# Mutating a minibinder against a Nematocida ferredoxin

A serine in a loop of the target offers both its backbone and its side chain for hydrogen bonds, close to an acidic stretch of helix. The target is a 2Fe-2S ferredoxin from Nematocida, possibly one domain of the protein, and the binder is a helical minibinder of 64 residues.

Target sequence: MGLVKLLFEFKNSLIPVAVKRGITLLEAAAQNPTVPLRGACEGSLACTTCHVVLDKSVFKKCGAASEREEDLLDTSKLLTSTSRLGCQVKVIPEMENSIIRIPNINKNIL

Starting binder sequence: SPAVRILRILAKAGKPKEAIRFARLILREVKKAKKEYPDSDEIDLTERIVRLILRKAEKRLKNQ

Predicted structure:
Amino acid sequence: MGLVKLLFEFKNSLIPVAVKRGITLLEAAAQNPTVPLRGACEGSLACTTCHVVLDKSVFKKCGAASEREEDLLDTSKLLTSTSRLGCQVKVIPEMENSIIRIPNINKNIL
Amino acid sequence: SPAVRILRILAKAGKPKEAIRFARLILREVKKAKKEYPDSDEIDLTERIVRLILRKAEKRLKNQ
Repeated sequence: MGLVKLLFEFKNSLIPVAVKRGITLLEAAAQNPTVPLRGACEGSLACTTCHVVLDKSVFKKCGAASEREEDLLDTSKLLTSTSRLGCQVKVIPEMENSIIRIPNINKNIL
Repeated sequence: SPAVRILRILAKAGKPKEAIRFARLILREVKKAKKEYPDSDEIDLTERIVRLILRKAEKRLKNQ
């Protein structure tokens, strides 16, 4: 089997998606419409709507975020140490059974 | 973090040498803190932000 199983997490629910390596996390999420990961700028690095939080071991293996990605992520109030933009991260085999967290933007409404 | 807030002010004020020096001091303290708290998201996030600002300040100084 040439597929990598990803576990997208939103509001304590896990949604499994099995995809070929080498596509982006945003593209992987699009294969299951119940995954609430959206890319409003379609990967053009103009928004943070594809923001995901990776586990630490996966984060270390994904390659470095570009300066543009880091600048965009720095504008997010939900930034974590392992945050990436899902349109910029390709699926790698090390992601097998890993949790890909989708931040809840409504959590901080004031 | 107050230290990161001060660092952002220095970077915005166009003082890349001072931002670099302060960023390096913060990173030294981060290194000590990681030995005691190796899995802290807060410490790791601080490091991520400080390294971004340091990189941008170094580029700005190089272009002067």

All structures and binding outcomes here are computed predictions rather than measurements. Each design is made from the running best, initially the starting binder. Mutations always belong to the binder; note that each chain has its own K56.

## K56Q

Q: Binder K56, in helix 3, forms a salt bridge with target D71. After K56Q, does predicted binding go down?

A: No, it stays about level, and the mutation is not kept. Q56 hydrogen-bonds to D71, suggesting that the charge is dispensable. Binder D41 also trades its hydrogen bonds to target S81 for a salt bridge with target K56.

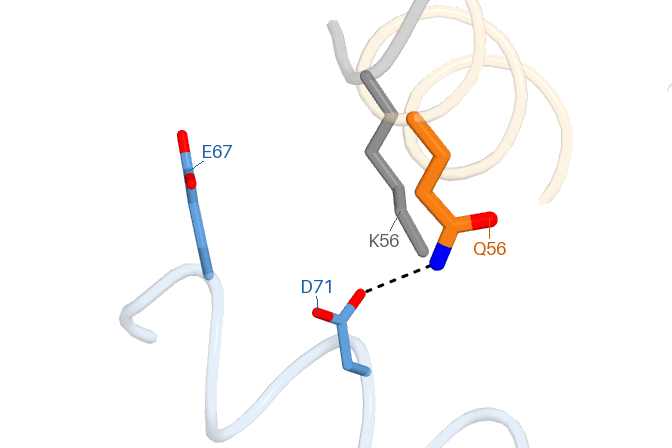
K56Q beside target E67 and D71, with the old side chain gray, the new one orange and target residues blue. These views use one predicted model apiece and draw its polar contacts as dashes; the text goes by what most predictions agree on, which may be fewer bonds.

## I53H

Q: Binder I53, in helix 3, has no lasting contact with the target. If the running best acquires I53H, which way does binding move?

A: Upward, the prediction says, and I53H is carried forward. H53 hydrogen-bonds to target D74, which isoleucine cannot do, and this probably explains the gain. Binder I49 also settles against target L79, and binder K56 against target D71.

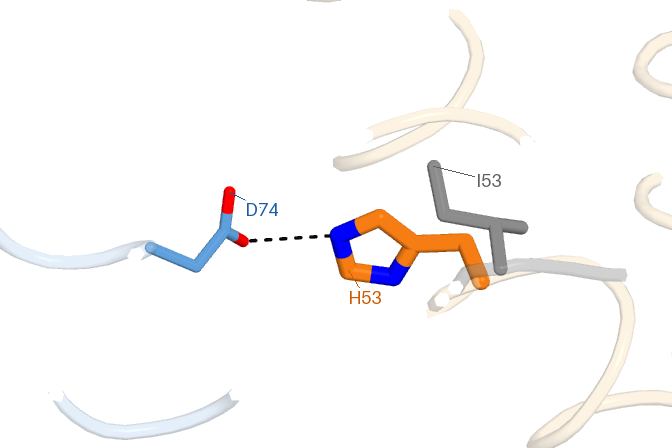
I53H beside target D74.

## D44A+L45I+R48M

Q: In helix 3, binder D44 pairs with target K56, and L45 rests on target L79, T80 and S81. Binder R48 lies against target F59, forms a salt bridge with E70 and hydrogen-bonds to the backbone of T80, S81 and S83. Is D44A+L45I+R48M going to bind worse?

A: Yes, far worse by prediction, and the binder can no longer be placed reliably. Alanine and methionine cannot reproduce those polar contacts, a likely cause, though no single mutation can be blamed.

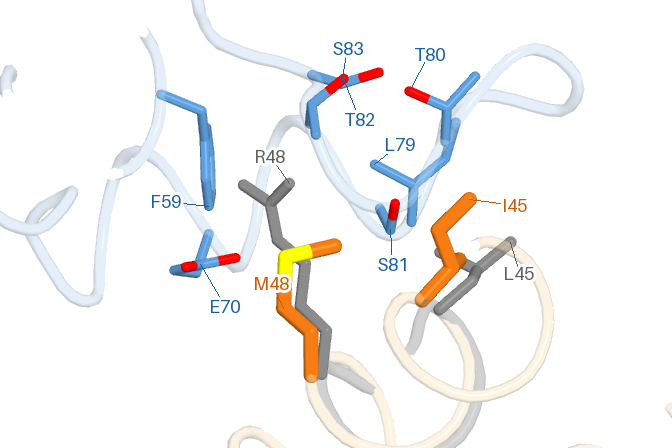
R48M and L45I overlaid on the earlier pose, near target F59, E70 and L79 through S83.

## L45H

Q: Binder L45 sits against the target loop at L79, T80 and S81. Judge L45H: does binding drop?

A: Yes, predicted binding drops sharply, and no trustworthy bound arrangement emerges. A rigid, polar ring probably fits poorly where leucine's aliphatic branches meet the loop.

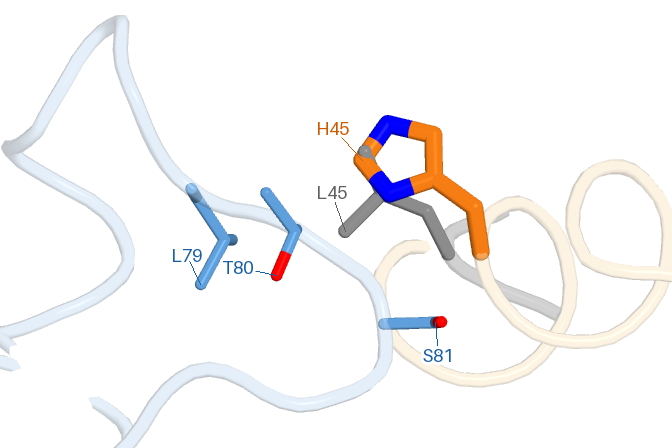
L45H beside target L79, T80 and S81.

## R8K+L45R+I49M

Q: Binder R8, in helix 1, forms a salt bridge with target D74. In helix 3, L45 covers target L79 through S81, and I49 touches L79. Would R8K+L45R+I49M bind less well than the running best?

A: Yes, less well, as modelled. K8 keeps the bridge, R45 keeps the loop contacts, and M49 reaches target D74 as well as L79, but binder K56 stops resting against target D71. With so much preserved, the contacts do not identify the cause.

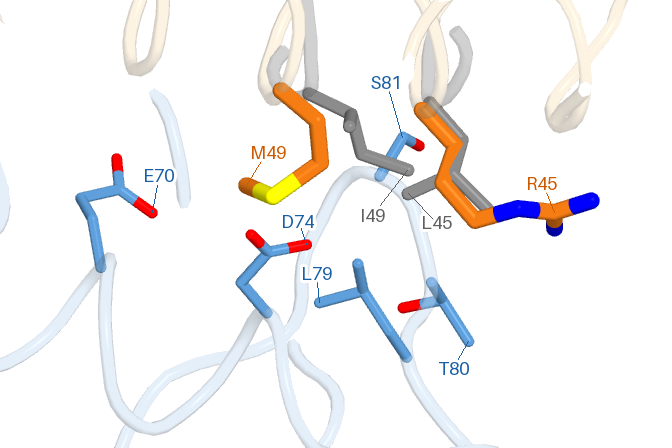
L45R and I49M near target E70, D74 and L79 through S81.

## L45S

Q: Binder L45 lays a nonpolar side chain across target L79, T80 and S81. Does binding go down after L45S?

A: Yes, computed binding goes down. S45 still touches T80 and S81 but loses L79, while binder D41 gains contact with T80. Serine is probably too short and polar to replace the contact between the leucines.

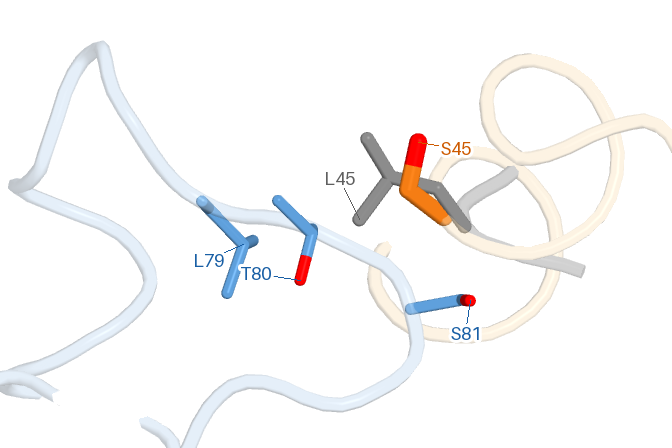
L45S with target L79, T80 and S81.

## F22Q+K31R+R60A

Q: Binder F22 and K31, in helix 2, and R60, in helix 3, make no consistent target contact. Suppose the running best takes on F22Q+K31R+R60A: where does binding go?

A: Downward, according to the prediction. The new residues do not engage the target either, so contacts leave this unexplained. An effect on the binder's own fold is possible.

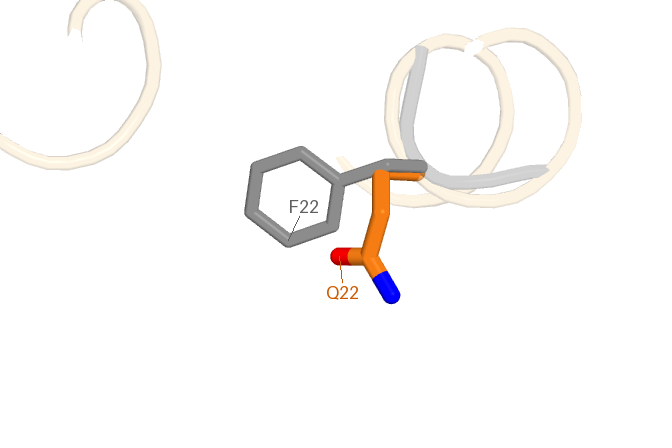
F22Q, with no target residue close enough to draw.

## R48N

Q: Binder R48 links target F59 and E70 with the backbone of T80, S81 and S83. Will R48N bind the target worse?

A: Yes, it is predicted to bind much worse, with no dependable placement on the target. Asparagine can donate hydrogen bonds, but it presumably lacks the reach and charge to serve both E70 and that backbone.

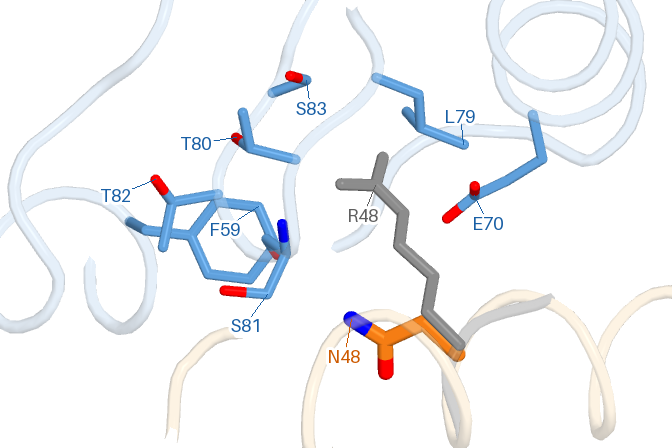
R48N overlaid on the earlier pose, near target F59, E70 and L79 through S83.

## D41Y

Q: Binder D41, early in helix 3, hydrogen-bonds to target S81. Consider D41Y: does binding fall?

A: Yes, modelled binding falls. Y41 only grazes S81, and the hydrogen bond is gone. A carboxylate appears to suit this serine better than a bulky aromatic ring does.

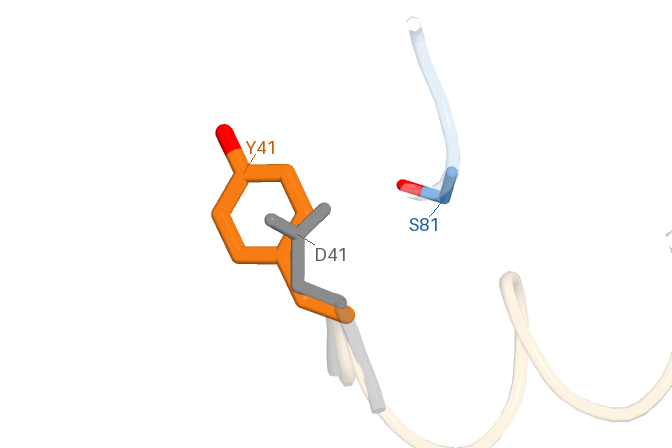
D41Y beside target S81.

## R8Y

Q: Binder R8 reaches from helix 1 to pair with target D74. Would R8Y bind less well than the running best?

A: Yes, far less well, by prediction. Y8 finds no stable partner on the target. Binder R48, I49 and K56 also lose their packing against target F59, L79 and D71, respectively, so the salt bridge may help seat helix 3.

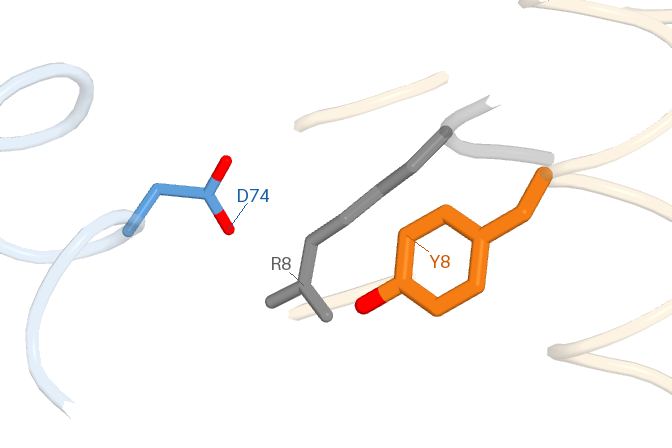
R8Y beside target D74.

## R48H

Q: Binder R48 leans on target F59, pairs with E70 and bonds to the backbone around S81. After R48H, does binding go down?

A: Yes, predicted binding goes down steeply, and the binder's position becomes uncertain. Histidine is shorter than arginine and mostly neutral, so it probably cannot sustain this network.

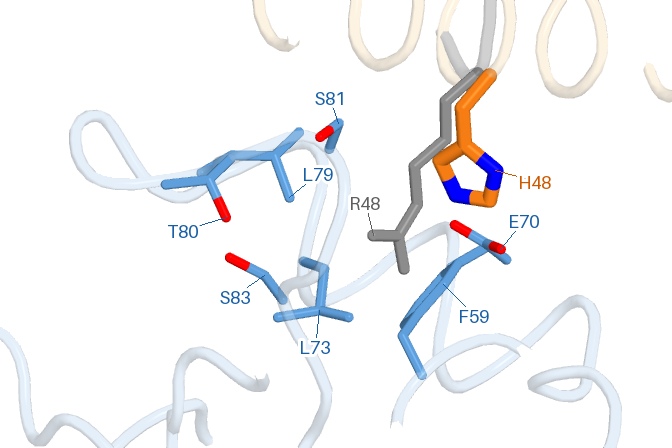
R48H overlaid on the earlier pose, with target residues including F59, E70, L73 and S81.

## D41L+R48D+L52F

Q: Along helix 3, binder D41 bonds to target S81, R48 joins target E70 to the loop backbone, and L52 rests on target E70 and D74. If the running best acquires D41L+R48D+L52F, which way does binding move?

A: Far downward, in the prediction, which yields no convincing complex. D48 would put a negative charge near E70, L41 has no side-chain hydrogen bond to offer, and F52 adds bulk. Any of these may contribute.

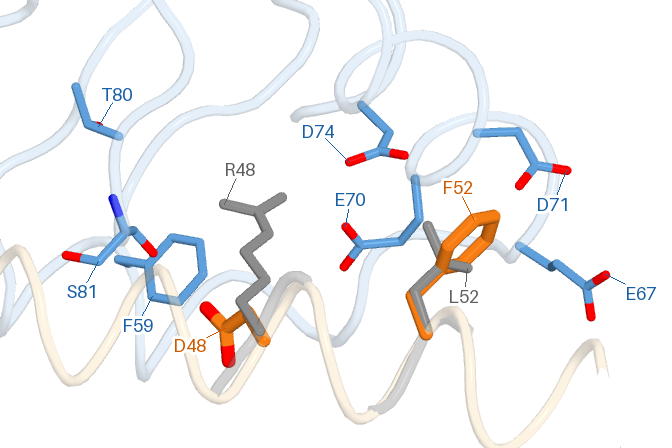
R48D and L52F overlaid on the earlier pose, with target residues including F59, E70, D74 and S81.

## L45I+R48Y+K59H

Q: Binder L45 and R48 hold the target loop around S81, with R48 also bridging to target E70. Binder K59, late in helix 3, pairs with target E67. Is L45I+R48Y+K59H going to bind worse?

A: Yes, it is expected to bind far worse, and its docking is unresolved. Losing R48 could be enough, judging by R48N and R48H, but the other mutations' effects cannot be separated.

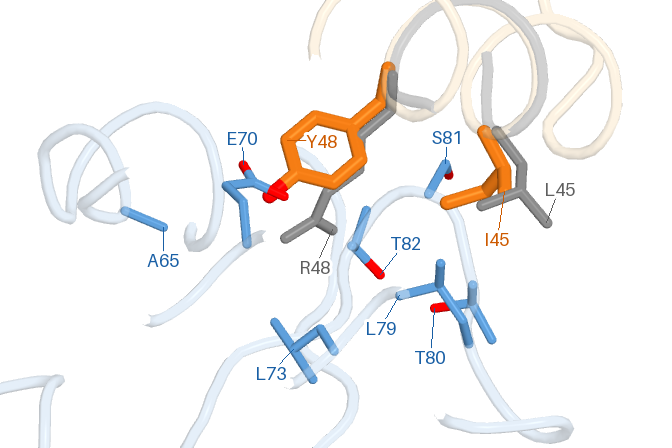
R48Y and L45I overlaid on the earlier pose, near target A65, E70, L73 and L79 through T82.

## P38Y+D41E+R48M

Q: Binder P38, in a loop, just brushes target K56. Binder D41 bonds to target S81, and R48 engages target F59, E70 and the loop backbone. Judge P38Y+D41E+R48M: does binding drop?

A: Yes, computed binding drops a long way. Y38 has no regular target contact, E41 bonds to the side chain and backbone of S81, and binder R55 pairs with E70. M48 lies against target L79 and S81 without arginine's polar bonds, a plausible cause that this design does not isolate.

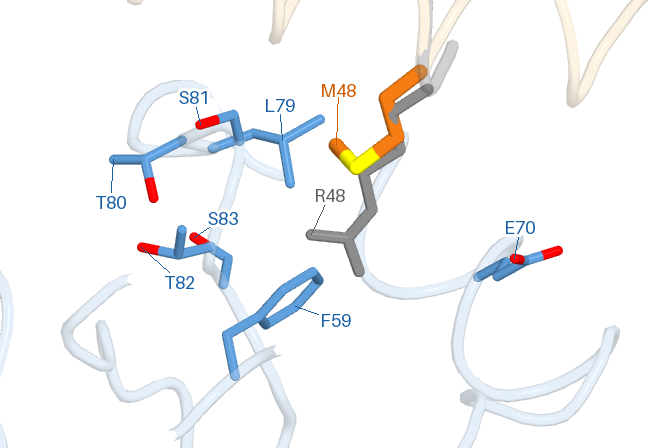
R48M near target F59, E70 and L79 through S83.

## K56H

Q: Binder K56 both rests against target D71 and forms a salt bridge with it. Would K56H bind less well than the running best?

A: Yes, less well, as predicted. H56 hydrogen-bonds to target E67 and D71 and presses against E67. Since neutral glutamine is tolerated here, the ring's shape is a likelier problem than the lost charge.

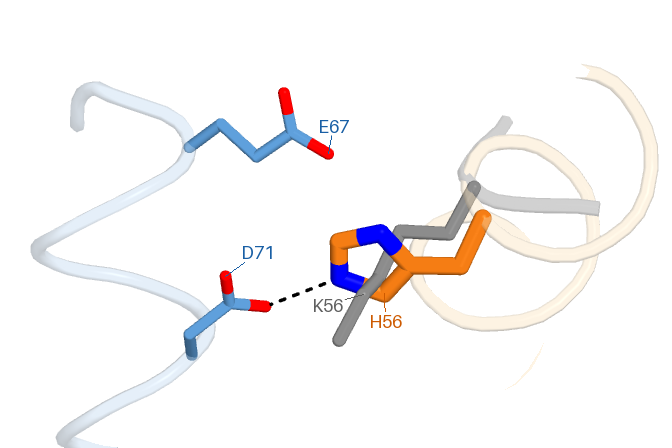
K56H beside target E67 and D71.

## L52I

Q: Binder L52 lies against target E70 and D74. Does binding go down after L52I?

A: No, predicted binding goes up, and L52I joins I53H in the running best. I52 touches the same residues, but contacts shift elsewhere. Target K56 gains a backbone hydrogen bond with binder D39 and a salt bridge with binder D41, which leaves target S81. Binder R55 meets target E67, while binder K56 loses its bridge to target D71. Isoleucine branches closer to the backbone, which may adjust how the helix sits.

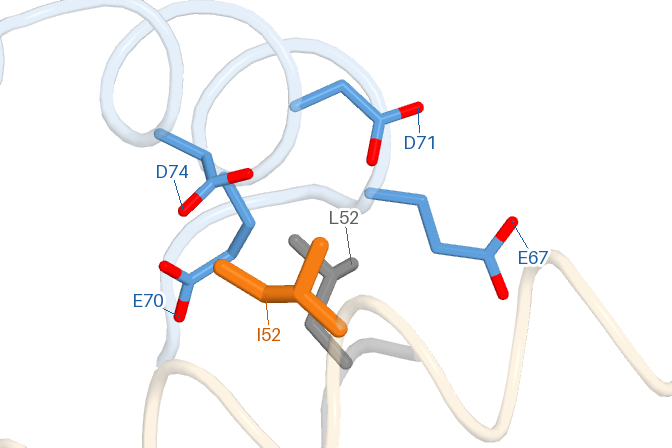
L52I near target E67, E70, D71 and D74.

## F22L+D41E+K56Q

Q: Binder F22 has no persistent target contact, D41 now pairs with target K56, and binder K56 only skims target D71. With F22L+D41E+K56Q added, which way does binding move?

A: Upward, as modelled, and all three mutations are carried forward. E41 rests on target S81 and hydrogen-bonds to its side chain and backbone, Q56 bonds to D71, and L22 stays out of the interface. Binder R48 gains packing against S81, while binder D39 loses its backbone bond with target K56. The new hydrogen bonds may explain the gain, but no mutation earns the credit alone.

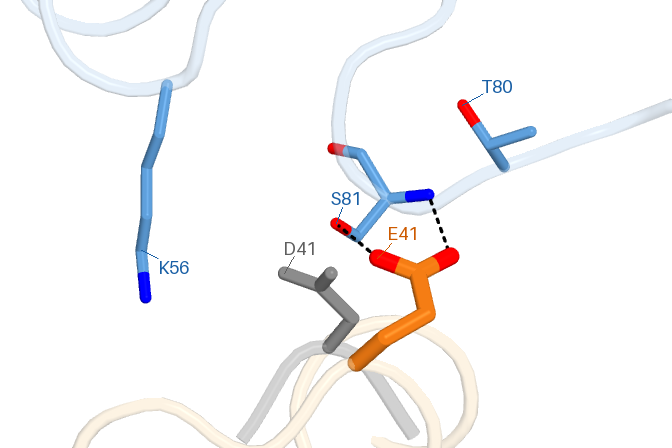
D41E near target K56, T80 and S81.

## A33G

Q: Binder A33, in helix 2, makes no sustained contact with the target. Will A33G bind worse?

A: No, it is predicted to bind about equally, and the running best is unchanged. G33 does not engage the target either, so the missing methyl group seems to matter little.

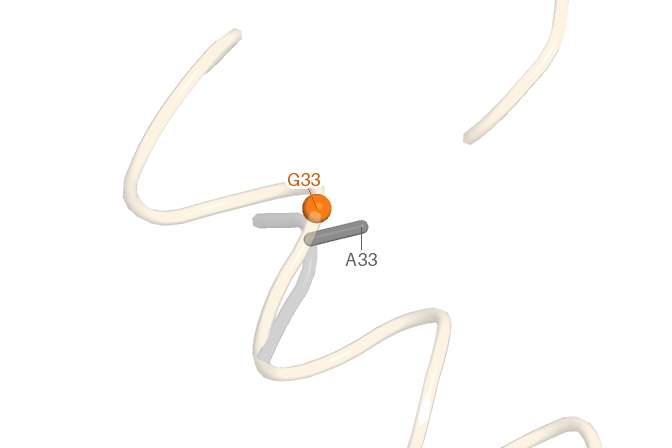
A33G, with no target residue near enough to show.

## What the predictions favor

The best design overall carries F22L+D41E+L52I+I53H+K56Q. It is predicted to bind far better than the starting binder, with a confidently modelled interface.

Final binder sequence: SPAVRILRILAKAGKPKEAIRLARLILREVKKAKKEYPDSEEIDLTERIVRIHLRQAEKRLKNQ

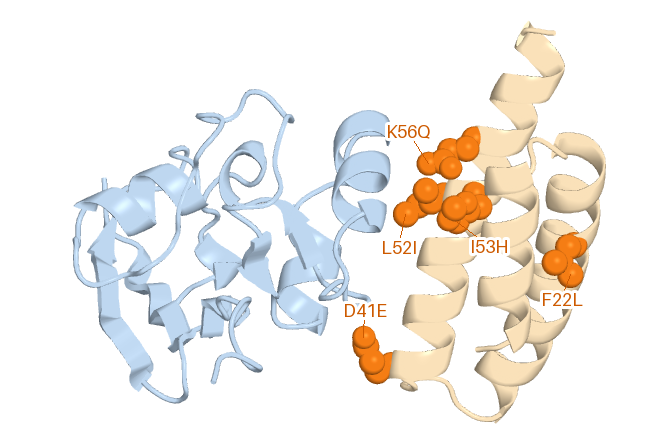
The final complex, with the target pale blue, the binder pale orange and side chains that differ from the start as orange spheres.

At the target loop, the predictions favor arginine at binder position 48, long and charged enough to join target E70 to the backbone of T80, S81 and S83 while lying against F59. They also favor leucine at 45, which shares target L79 with binder I49, and a carboxylate at 41 for target S81.

Along the target's acidic helix, they favor surrounding D74 with binder R8 for a salt bridge, H53 for a hydrogen bond and I52 for packing. In the final model, binder R55 and Q56 serve target D71, binder K59 pairs with target E67, and binder D39 and D44 pair with target K56, though their individual worth is less certain.

The predictions argue against histidine or serine at binder position 45, tyrosine at 8 or 41, and histidine at 56. Above all, they favor keeping R48, since every design that replaces it fares far worse.